Swaps in a nanobody against a cyanobacterial acyl carrier protein

Target, acyl carrier protein from Cyanophyceae: MSIEKVMSSLRTILIDLGIPEELIDLDSYLYQDLQLDSLEIVELSLALKRQMGIKVKLETRQDKTLAEVCSLIESAISTKIEEIDVMSP

Starting nanobody (VHH): QVQLVESGGGLVQAGGTLKLSCAASGSISSMHVLAWYRQAPGKQRELVASITSKGTTRYADSVKGRFTISKDNAENTLYLRMNSLKPEDTAVYYCKASESIRPSGDVYWGQGTQVTVSS

Co-folded model of the target and the binder:
Amino acid sequence: MSIEKVMSSLRTILIDLGIPEELIDLDSYLYQDLQLDSLEIVELSLALKRQMGIKVKLETRQDKTLAEVCSLIESAISTKIEEIDVMSP
Amino acid sequence: QVQLVESGGGLVQAGGTLKLSCAASGSISSMHVLAWYRQAPGKQRELVASITSKGTTRYADSVKGRFTISKDNAENTLYLRMNSLKPEDTAVYYCKASESIRPSGDVYWGQGTQVTVSS
């Protein structure tokens, strides 16, 4: 899945959480720019699990950009696919 | 409750300049993000430019290099300077202010100001 498609999905989730759409760009930080608190980070992780079927750890003290979050999502998708679909004769 | 009132719209020839103002009835320094939107007849309202409380600006691709968003916290006013205007910039321009997500996340809109660019 491309970073563009991942970002589109992430944007929808963030808007549903109440984040102003003007703040949702790849260079926006989760804590500094989006002002997410610890509960909202958990809700984002749960939404990623529910809507995309992945587990991503976002509850670190180091702030992350949405681009970095997209990279984590891409990695989690790749790992999930490898675990399910690596069944070659 | 914050009220937003736009002004500075009007008729201008292509290549011209306009400066829009959005006066707020309360403090804008506490707003998480301030933005200009526009809506042309028969089209969806679109984001034109935004400025955060920290001064970070963003622009729609169609206006980059031509428009400049700015704010004056002491005057509680948001600005949009529009240079090199094109007929496709013709629209009603709206001011938007968003408070911090916590505790309220309230959003305020102005009533709009018409900008018409003749060819």

The site combines acidic side chains with a small nonpolar patch at target I19, P20 and L23. Target E22, on a helix, is surrounded by binder A35, Y37, L47, S50 and K96, while binder R58 and R102 pair with other acidic residues. Both chains are numbered sequentially, not by an antibody scheme. All structures and effects on binding are computed, and none has been tested experimentally. Each mutant is made from the parent sequence, the best design at that point.

Mutant 1. Swapping V to Y at position 33 (CDR1) and R to K at position 58 (CDR2) gives a poorer predicted binder. In the parent, V33 rests against target P20 and L23, and R58 forms salt bridges with target D25 and D27. The mutant cannot be placed reliably. Tyrosine's bulk or lysine's shorter reach could be responsible.

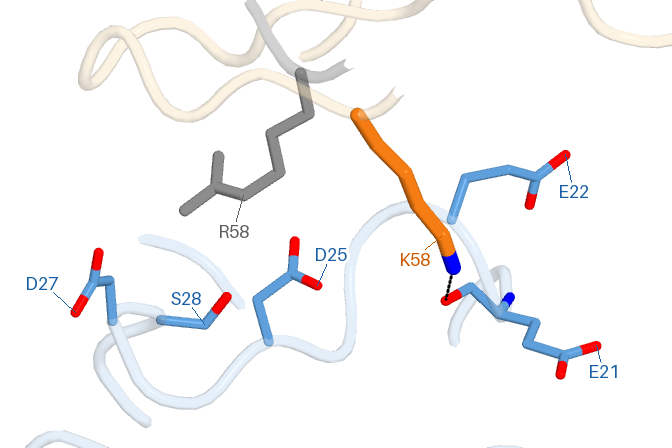
R to K at position 58 near target E21, E22, D25, D27 and S28, with the old side chain gray, the new one orange and target residues blue. Here and below, any dashes link polar atoms that lie close in one sampled model; the description keeps to bonds found in a majority of the models.

Mutant 2. P to N at position 103, in CDR3, leaves the prediction about level. Neither residue makes steady contact with the target. Elsewhere, binder R58 gains a salt bridge to target D33 and binder I101 loses touch with target I19, changes that may offset each other. The swap is not kept.

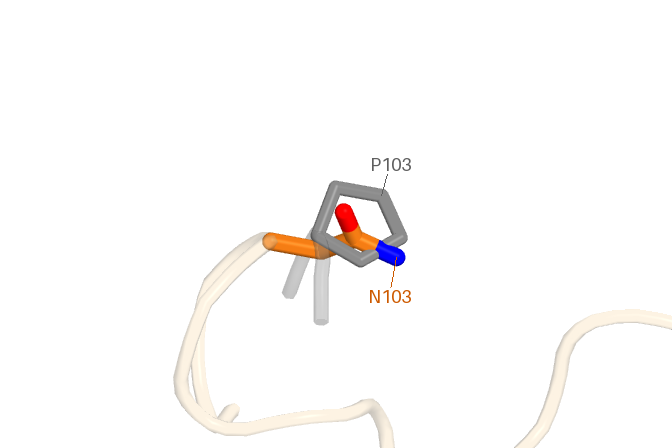
P to N at position 103, with no target residue close enough to draw.

Mutant 3. T to R at position 52, in CDR2, is disfavored by the calculation. Threonine only grazes target L23, and with arginine no dependable binding mode emerges. A positive charge might seem suited to an acidic target, but this position may lack room for it.

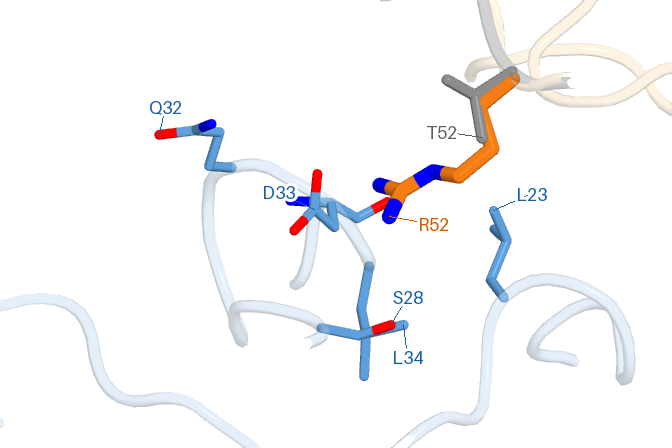
T to R at position 52, overlaid on the parent pose, with target L23, S28, Q32, D33 and L34.

Mutant 4. With S to I at position 98, in CDR3, predicted binding is essentially unchanged. Serine skims target P20 and E22, whereas isoleucine sits against P20, and binder S50 gains a hydrogen bond to the E22 backbone. However, binder V33 leaves target P20 and binder I101 leaves target I19, so contact seems merely redistributed. The parent sequence stays.

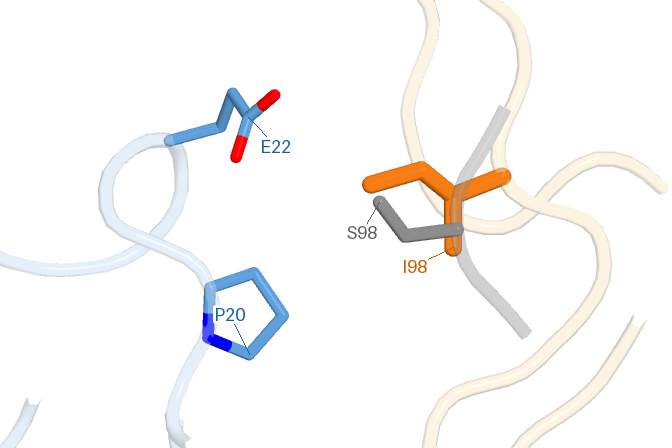
S to I at position 98, beside target P20 and E22.

Mutant 5. A to N at position 35, in CDR1, comes out behind in the prediction. Alanine's methyl group lies against target E22, and the mutant's placement is uncertain. Asparagine can donate hydrogen bonds to a glutamate, but here it probably crowds one that is already closely surrounded.

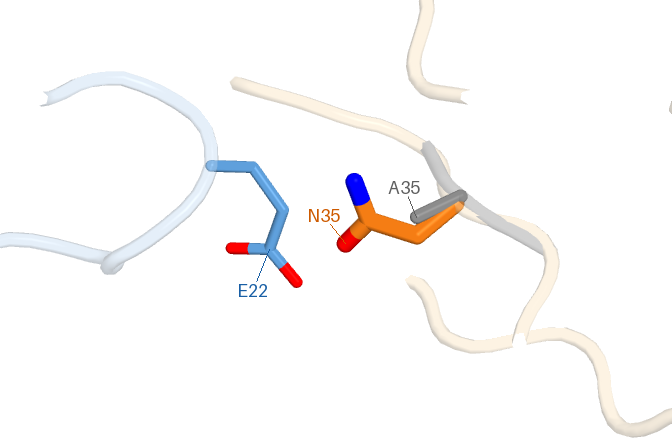
A to N at position 35, overlaid on the parent pose, with target E22.

Mutant 6. Together, V to I at position 33 and T to N at position 52 are inferior by the score. The parent's valine meets target P20 and L23, and its threonine brushes L23. One swap adds nonpolar bulk and the other an amide, but with no reliable complex neither can be singled out from this mutant.

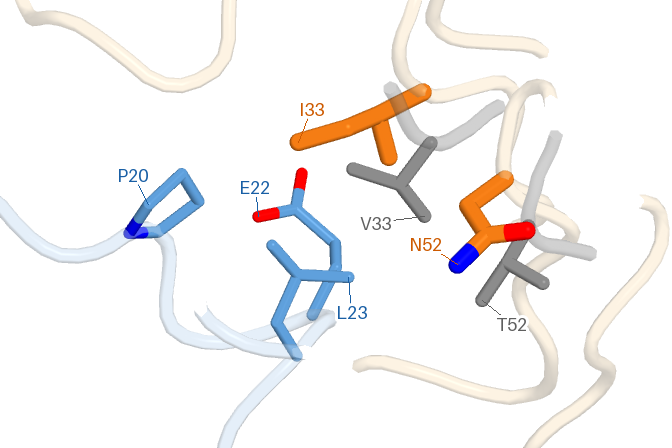
V to I at position 33 and T to N at position 52, near target P20, E22 and L23.

Mutant 7. S to Y at position 100, in CDR3, roughly ties with the parent sequence in the calculation. Serine has no steady partner, while the tyrosine ring lies against target I19, P20 and E40. The contacts do not explain why this brings no gain, and the swap is dropped.

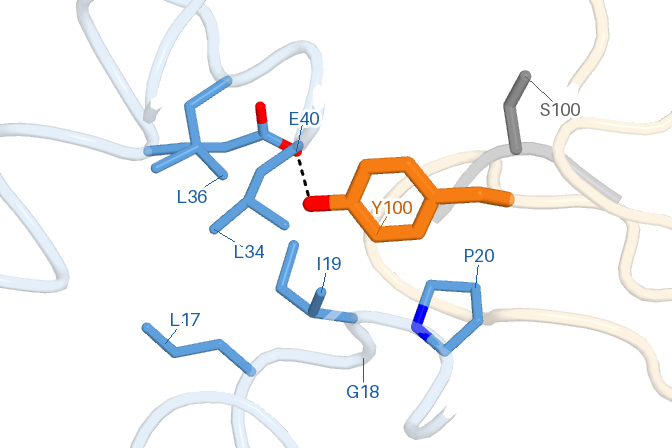
S to Y at position 100, with the parent overlaid on the mutant pose, near target L17, G18, I19, P20, L34, L36 and E40.

Mutant 8. The mutant with R to K at position 102, in CDR3, is predicted to bind worse. Arginine forms salt bridges with target D37 and E40, and the lysine version finds no convincing position on the target. Since the charge is preserved, arginine's reach and broad hydrogen-bonding head probably matter.

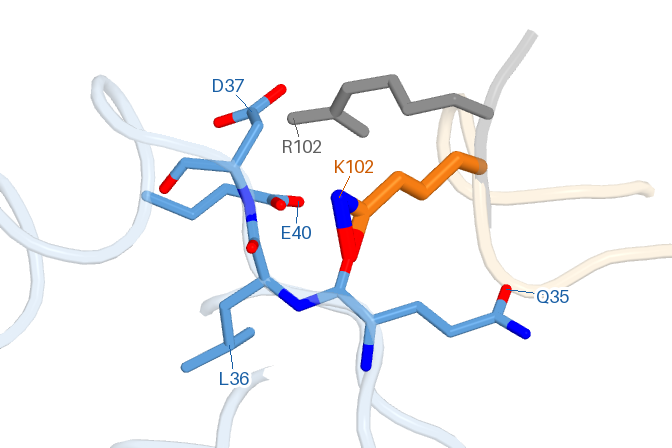
R to K at position 102, near target Q35, L36, D37 and E40.

Mutant 9. The calculation disfavors R to G at position 58 combined with R to Y at position 102. Neither replacement can form the parent's salt bridges, from position 58 to target D25 and D27 or from position 102 to target D37 and E40. The complex becomes ill-defined, plausibly through lost charge pairing, though each swap's share is unknown.

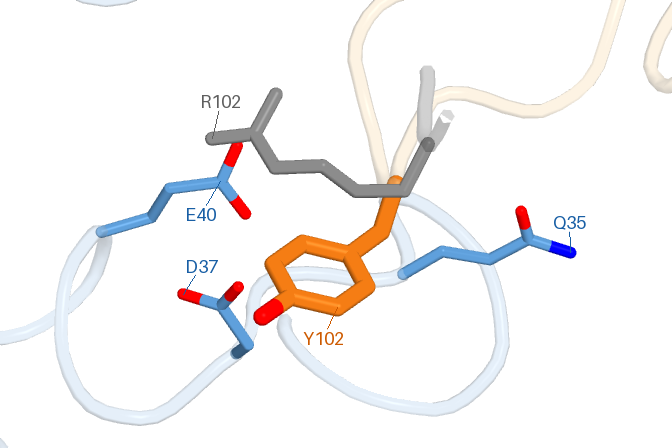
R to Y at position 102, overlaid on the parent pose, with target Q35, D37 and E40.

Mutant 10. H to K at position 32 (CDR1) with R to E at position 58 makes a poorer predicted binder. The parent's histidine touches target L23 and Q35 and hydrogen-bonds to the target D33 backbone. The mutant has no trustworthy pose. Glutamate may be repelled by target D25 and D27, but losing the histidine could also contribute.

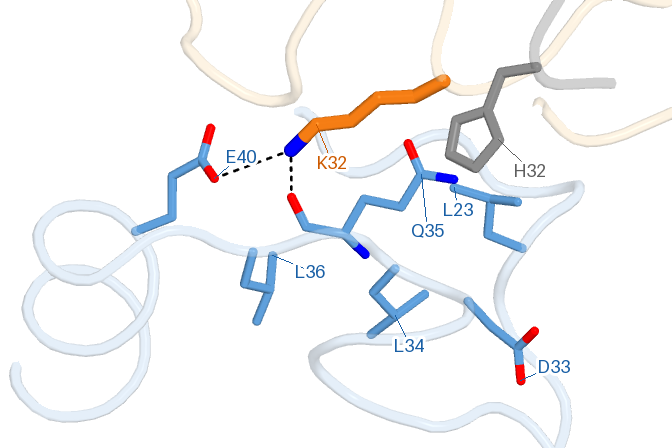
H to K at position 32, near target L23, D33, L34, Q35, L36 and E40.

Mutant 11. On its own, V to Y at position 33 is inferior by the score. Valine's fit against target P20 and L23 gives way to an uncertain placement, suggesting that the ring is too large. This swap is enough to account for mutant 1, leaving the effect of lysine at binder position 58 unresolved.

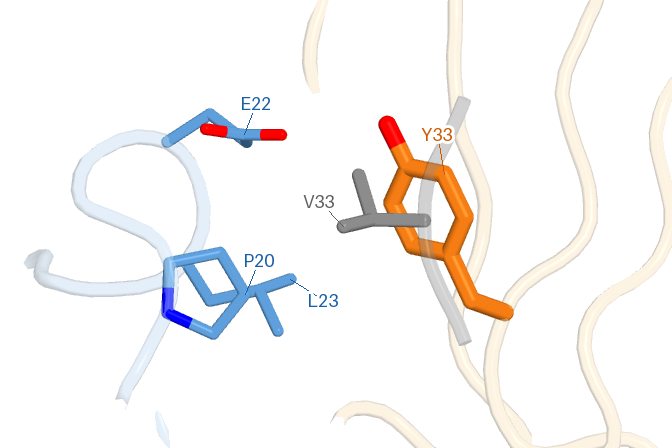
V to Y at position 33, near target P20, E22 and L23.

Mutant 12. S to H at position 50 (CDR2) plus S to W at position 98 comes out behind in the prediction. Binder S50 lies against target E22, and binder S98 lightly touches target P20 and E22. No clear binding mode remains, and either ring could be crowding the glutamate.

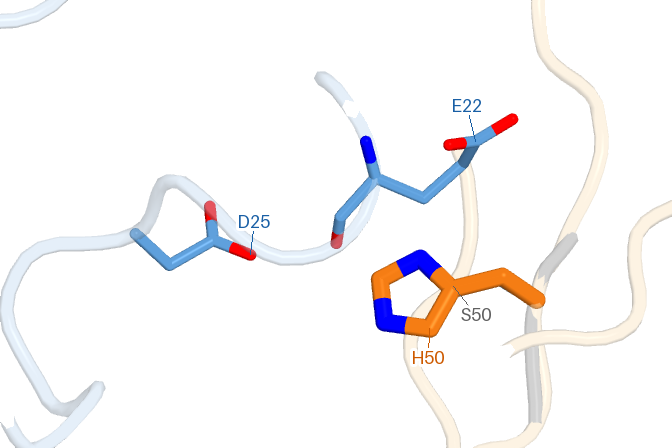
S to H at position 50, overlaid on the parent pose, with target E22 and D25.

Mutant 13. On its own, V to I at position 33 is superior by the score and gives the new parent sequence. Isoleucine keeps target P20 and L23 and also reaches E22. The pose shifts: binder Y37 and L47 settle against target E21, and binder S50 hydrogen-bonds to the target E22 backbone. Binder H32 loses its packing with target L23 and Q35, as does binder I101 with target I19. An extra carbon seems to fill space that tyrosine overfills. The result also points to the asparagine at position 52 as the liability in mutant 6.

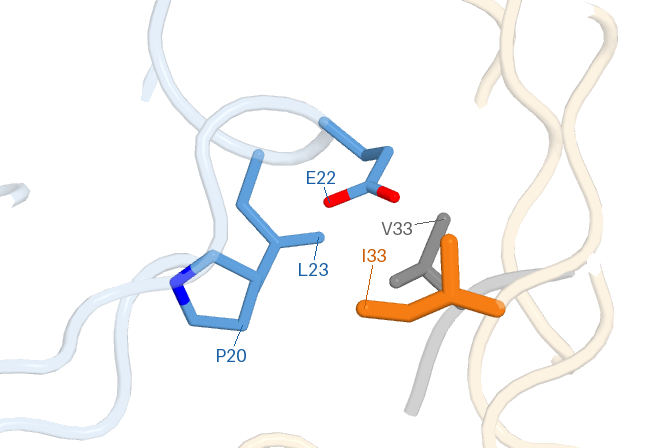
V to I at position 33, near target P20, E22 and L23.

Mutant 14. K to Q at position 54 (CDR2) with P to N at position 103 comes out ahead in the prediction, and both swaps are carried forward. Neither residue at position 54 has a steady contact. At position 103, proline grazes target G18, whereas asparagine rests on target P20. Binder R102 gains contact with target I19, and binder R58 meets target D33 but loses its salt bridge to D27. The asparagine is neutral in mutant 2, so the gain may reflect the shifted pose, the glutamine or both.

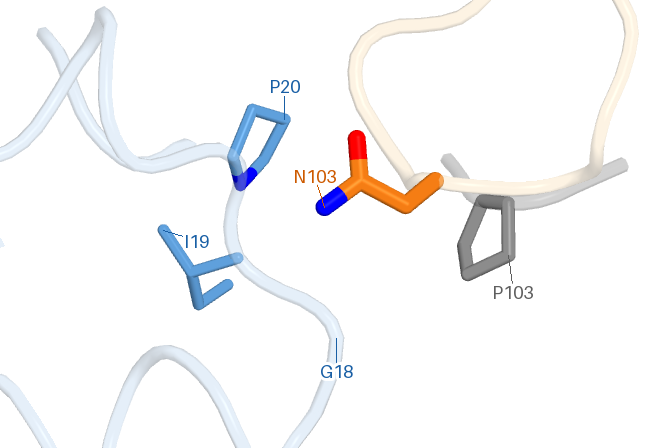
P to N at position 103, near target G18, I19 and P20.

Mutant 15. With R to D at position 102 and N to Y at position 103, the nanobody is predicted to bind far worse. In the parent, R102 lies along target I19, hydrogen-bonds to the backbone of target L34 and Q35, and pairs with target E40, while N103 touches target P20. The mutant cannot be positioned with confidence. Charge reversal beside E40 is a likely cause, although the tyrosine is not tested separately.

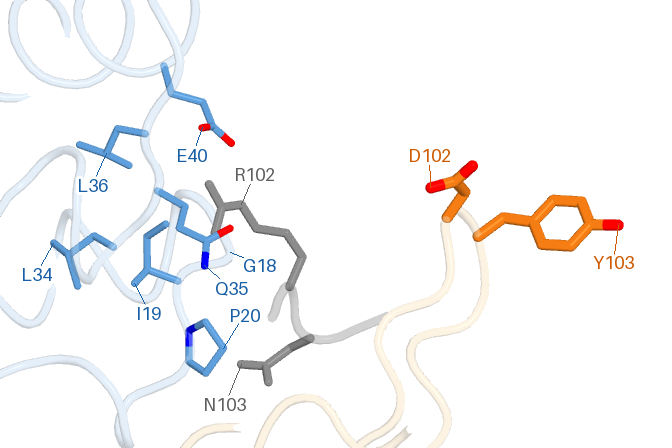
R to D at position 102 and N to Y at position 103, overlaid on the parent pose, with target G18, I19, P20, L34, Q35, L36 and E40.

Mutant 16. I to V at position 101, in CDR3, is disfavored by the calculation. Isoleucine now sits against target L23 and Q35, and valine keeps the same partners. Binder R58 even regains its salt bridge to target D27, so the contacts alone do not explain the loss. The shorter side chain may bury less surface.

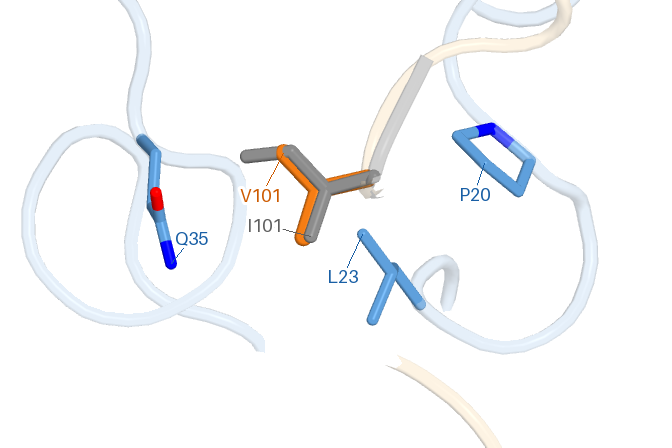
I to V at position 101, near target P20, L23 and Q35.

Mutant 17. I to W at position 101 yields a better predicted binder, which becomes the parent sequence. Tryptophan retains target L23 and Q35, binder R58 recovers the bridge to target D27, and binder N103 gains contact with target G18. Because valine also restores that bridge, it is unlikely to be the whole explanation. The order of valine, isoleucine and tryptophan suggests that broader coverage of this patch helps.

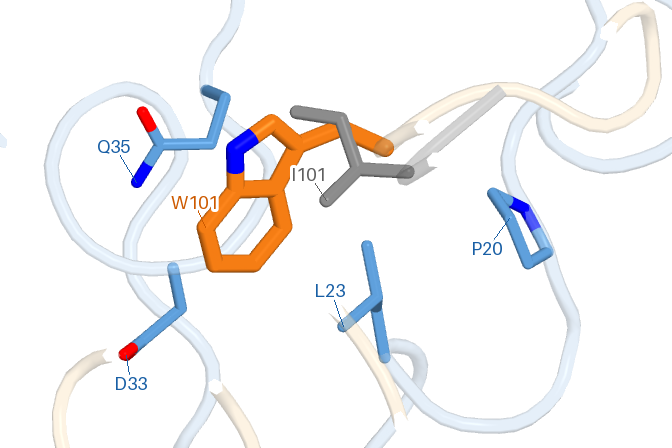
I to W at position 101, near target P20, L23, D33 and Q35.

Mutant 18. Q to I at position 54 comes out far behind in the prediction. In the current parent, glutamine hydrogen-bonds to target Q35. Isoleucine's side chain cannot do so and only brushes target Q32. Although it has no steady partner in mutant 14, this position now appears to supply an important polar contact.

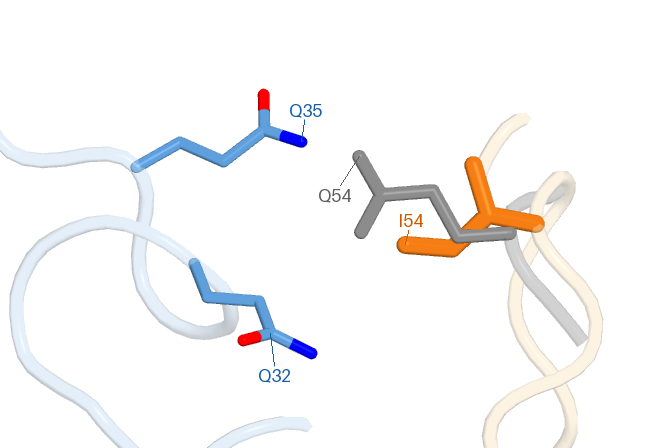
Q to I at position 54, near target Q32 and Q35.

The best design overall is mutant 17, which has a confidently modeled interface and is predicted to bind far better than the start. It carries V to I at position 33, K to Q at position 54, I to W at position 101 and P to N at position 103.

Final sequence: QVQLVESGGGLVQAGGTLKLSCAASGSISSMHILAWYRQAPGKQRELVASITSQGTTRYADSVKGRFTISKDNAENTLYLRMNSLKPEDTAVYYCKASESWRNSGDVYWGQGTQVTVSS

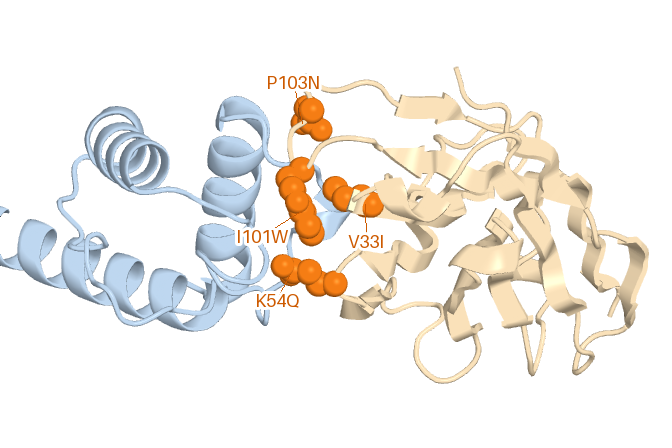
The whole final complex, with the target pale blue, the binder pale orange and side chains that differ from the start as orange spheres.

The predictions favor a binder that closely encloses target E22, with a salt bridge from K96, hydrogen bonds from Y37 and S50, and nonpolar contact from L47 and I33. Around target P20 and L23, size depends on position: a medium aliphatic side chain suits binder position 33, and a large aromatic one suits position 101.

Polar contacts complete the favored interface. Binder R102 engages target E40 and the nearby loop backbone, binder Q54 offers an amide to target Q35, and binder N103 lies against target G18 and P20, with a backbone hydrogen bond to G18. Binder R58 pairs with target D27 and D33, though no swap tests it alone.

The calculations disfavor tyrosine at binder position 33, asparagine at 35, arginine or asparagine at 52, isoleucine at 54, valine at 101 and even lysine at 102. Paired swaps also caution against rings at 50 and 98 together, and against acidic replacements for the interface arginines. Added contact alone, as at position 98 or 100, brings no predicted gain.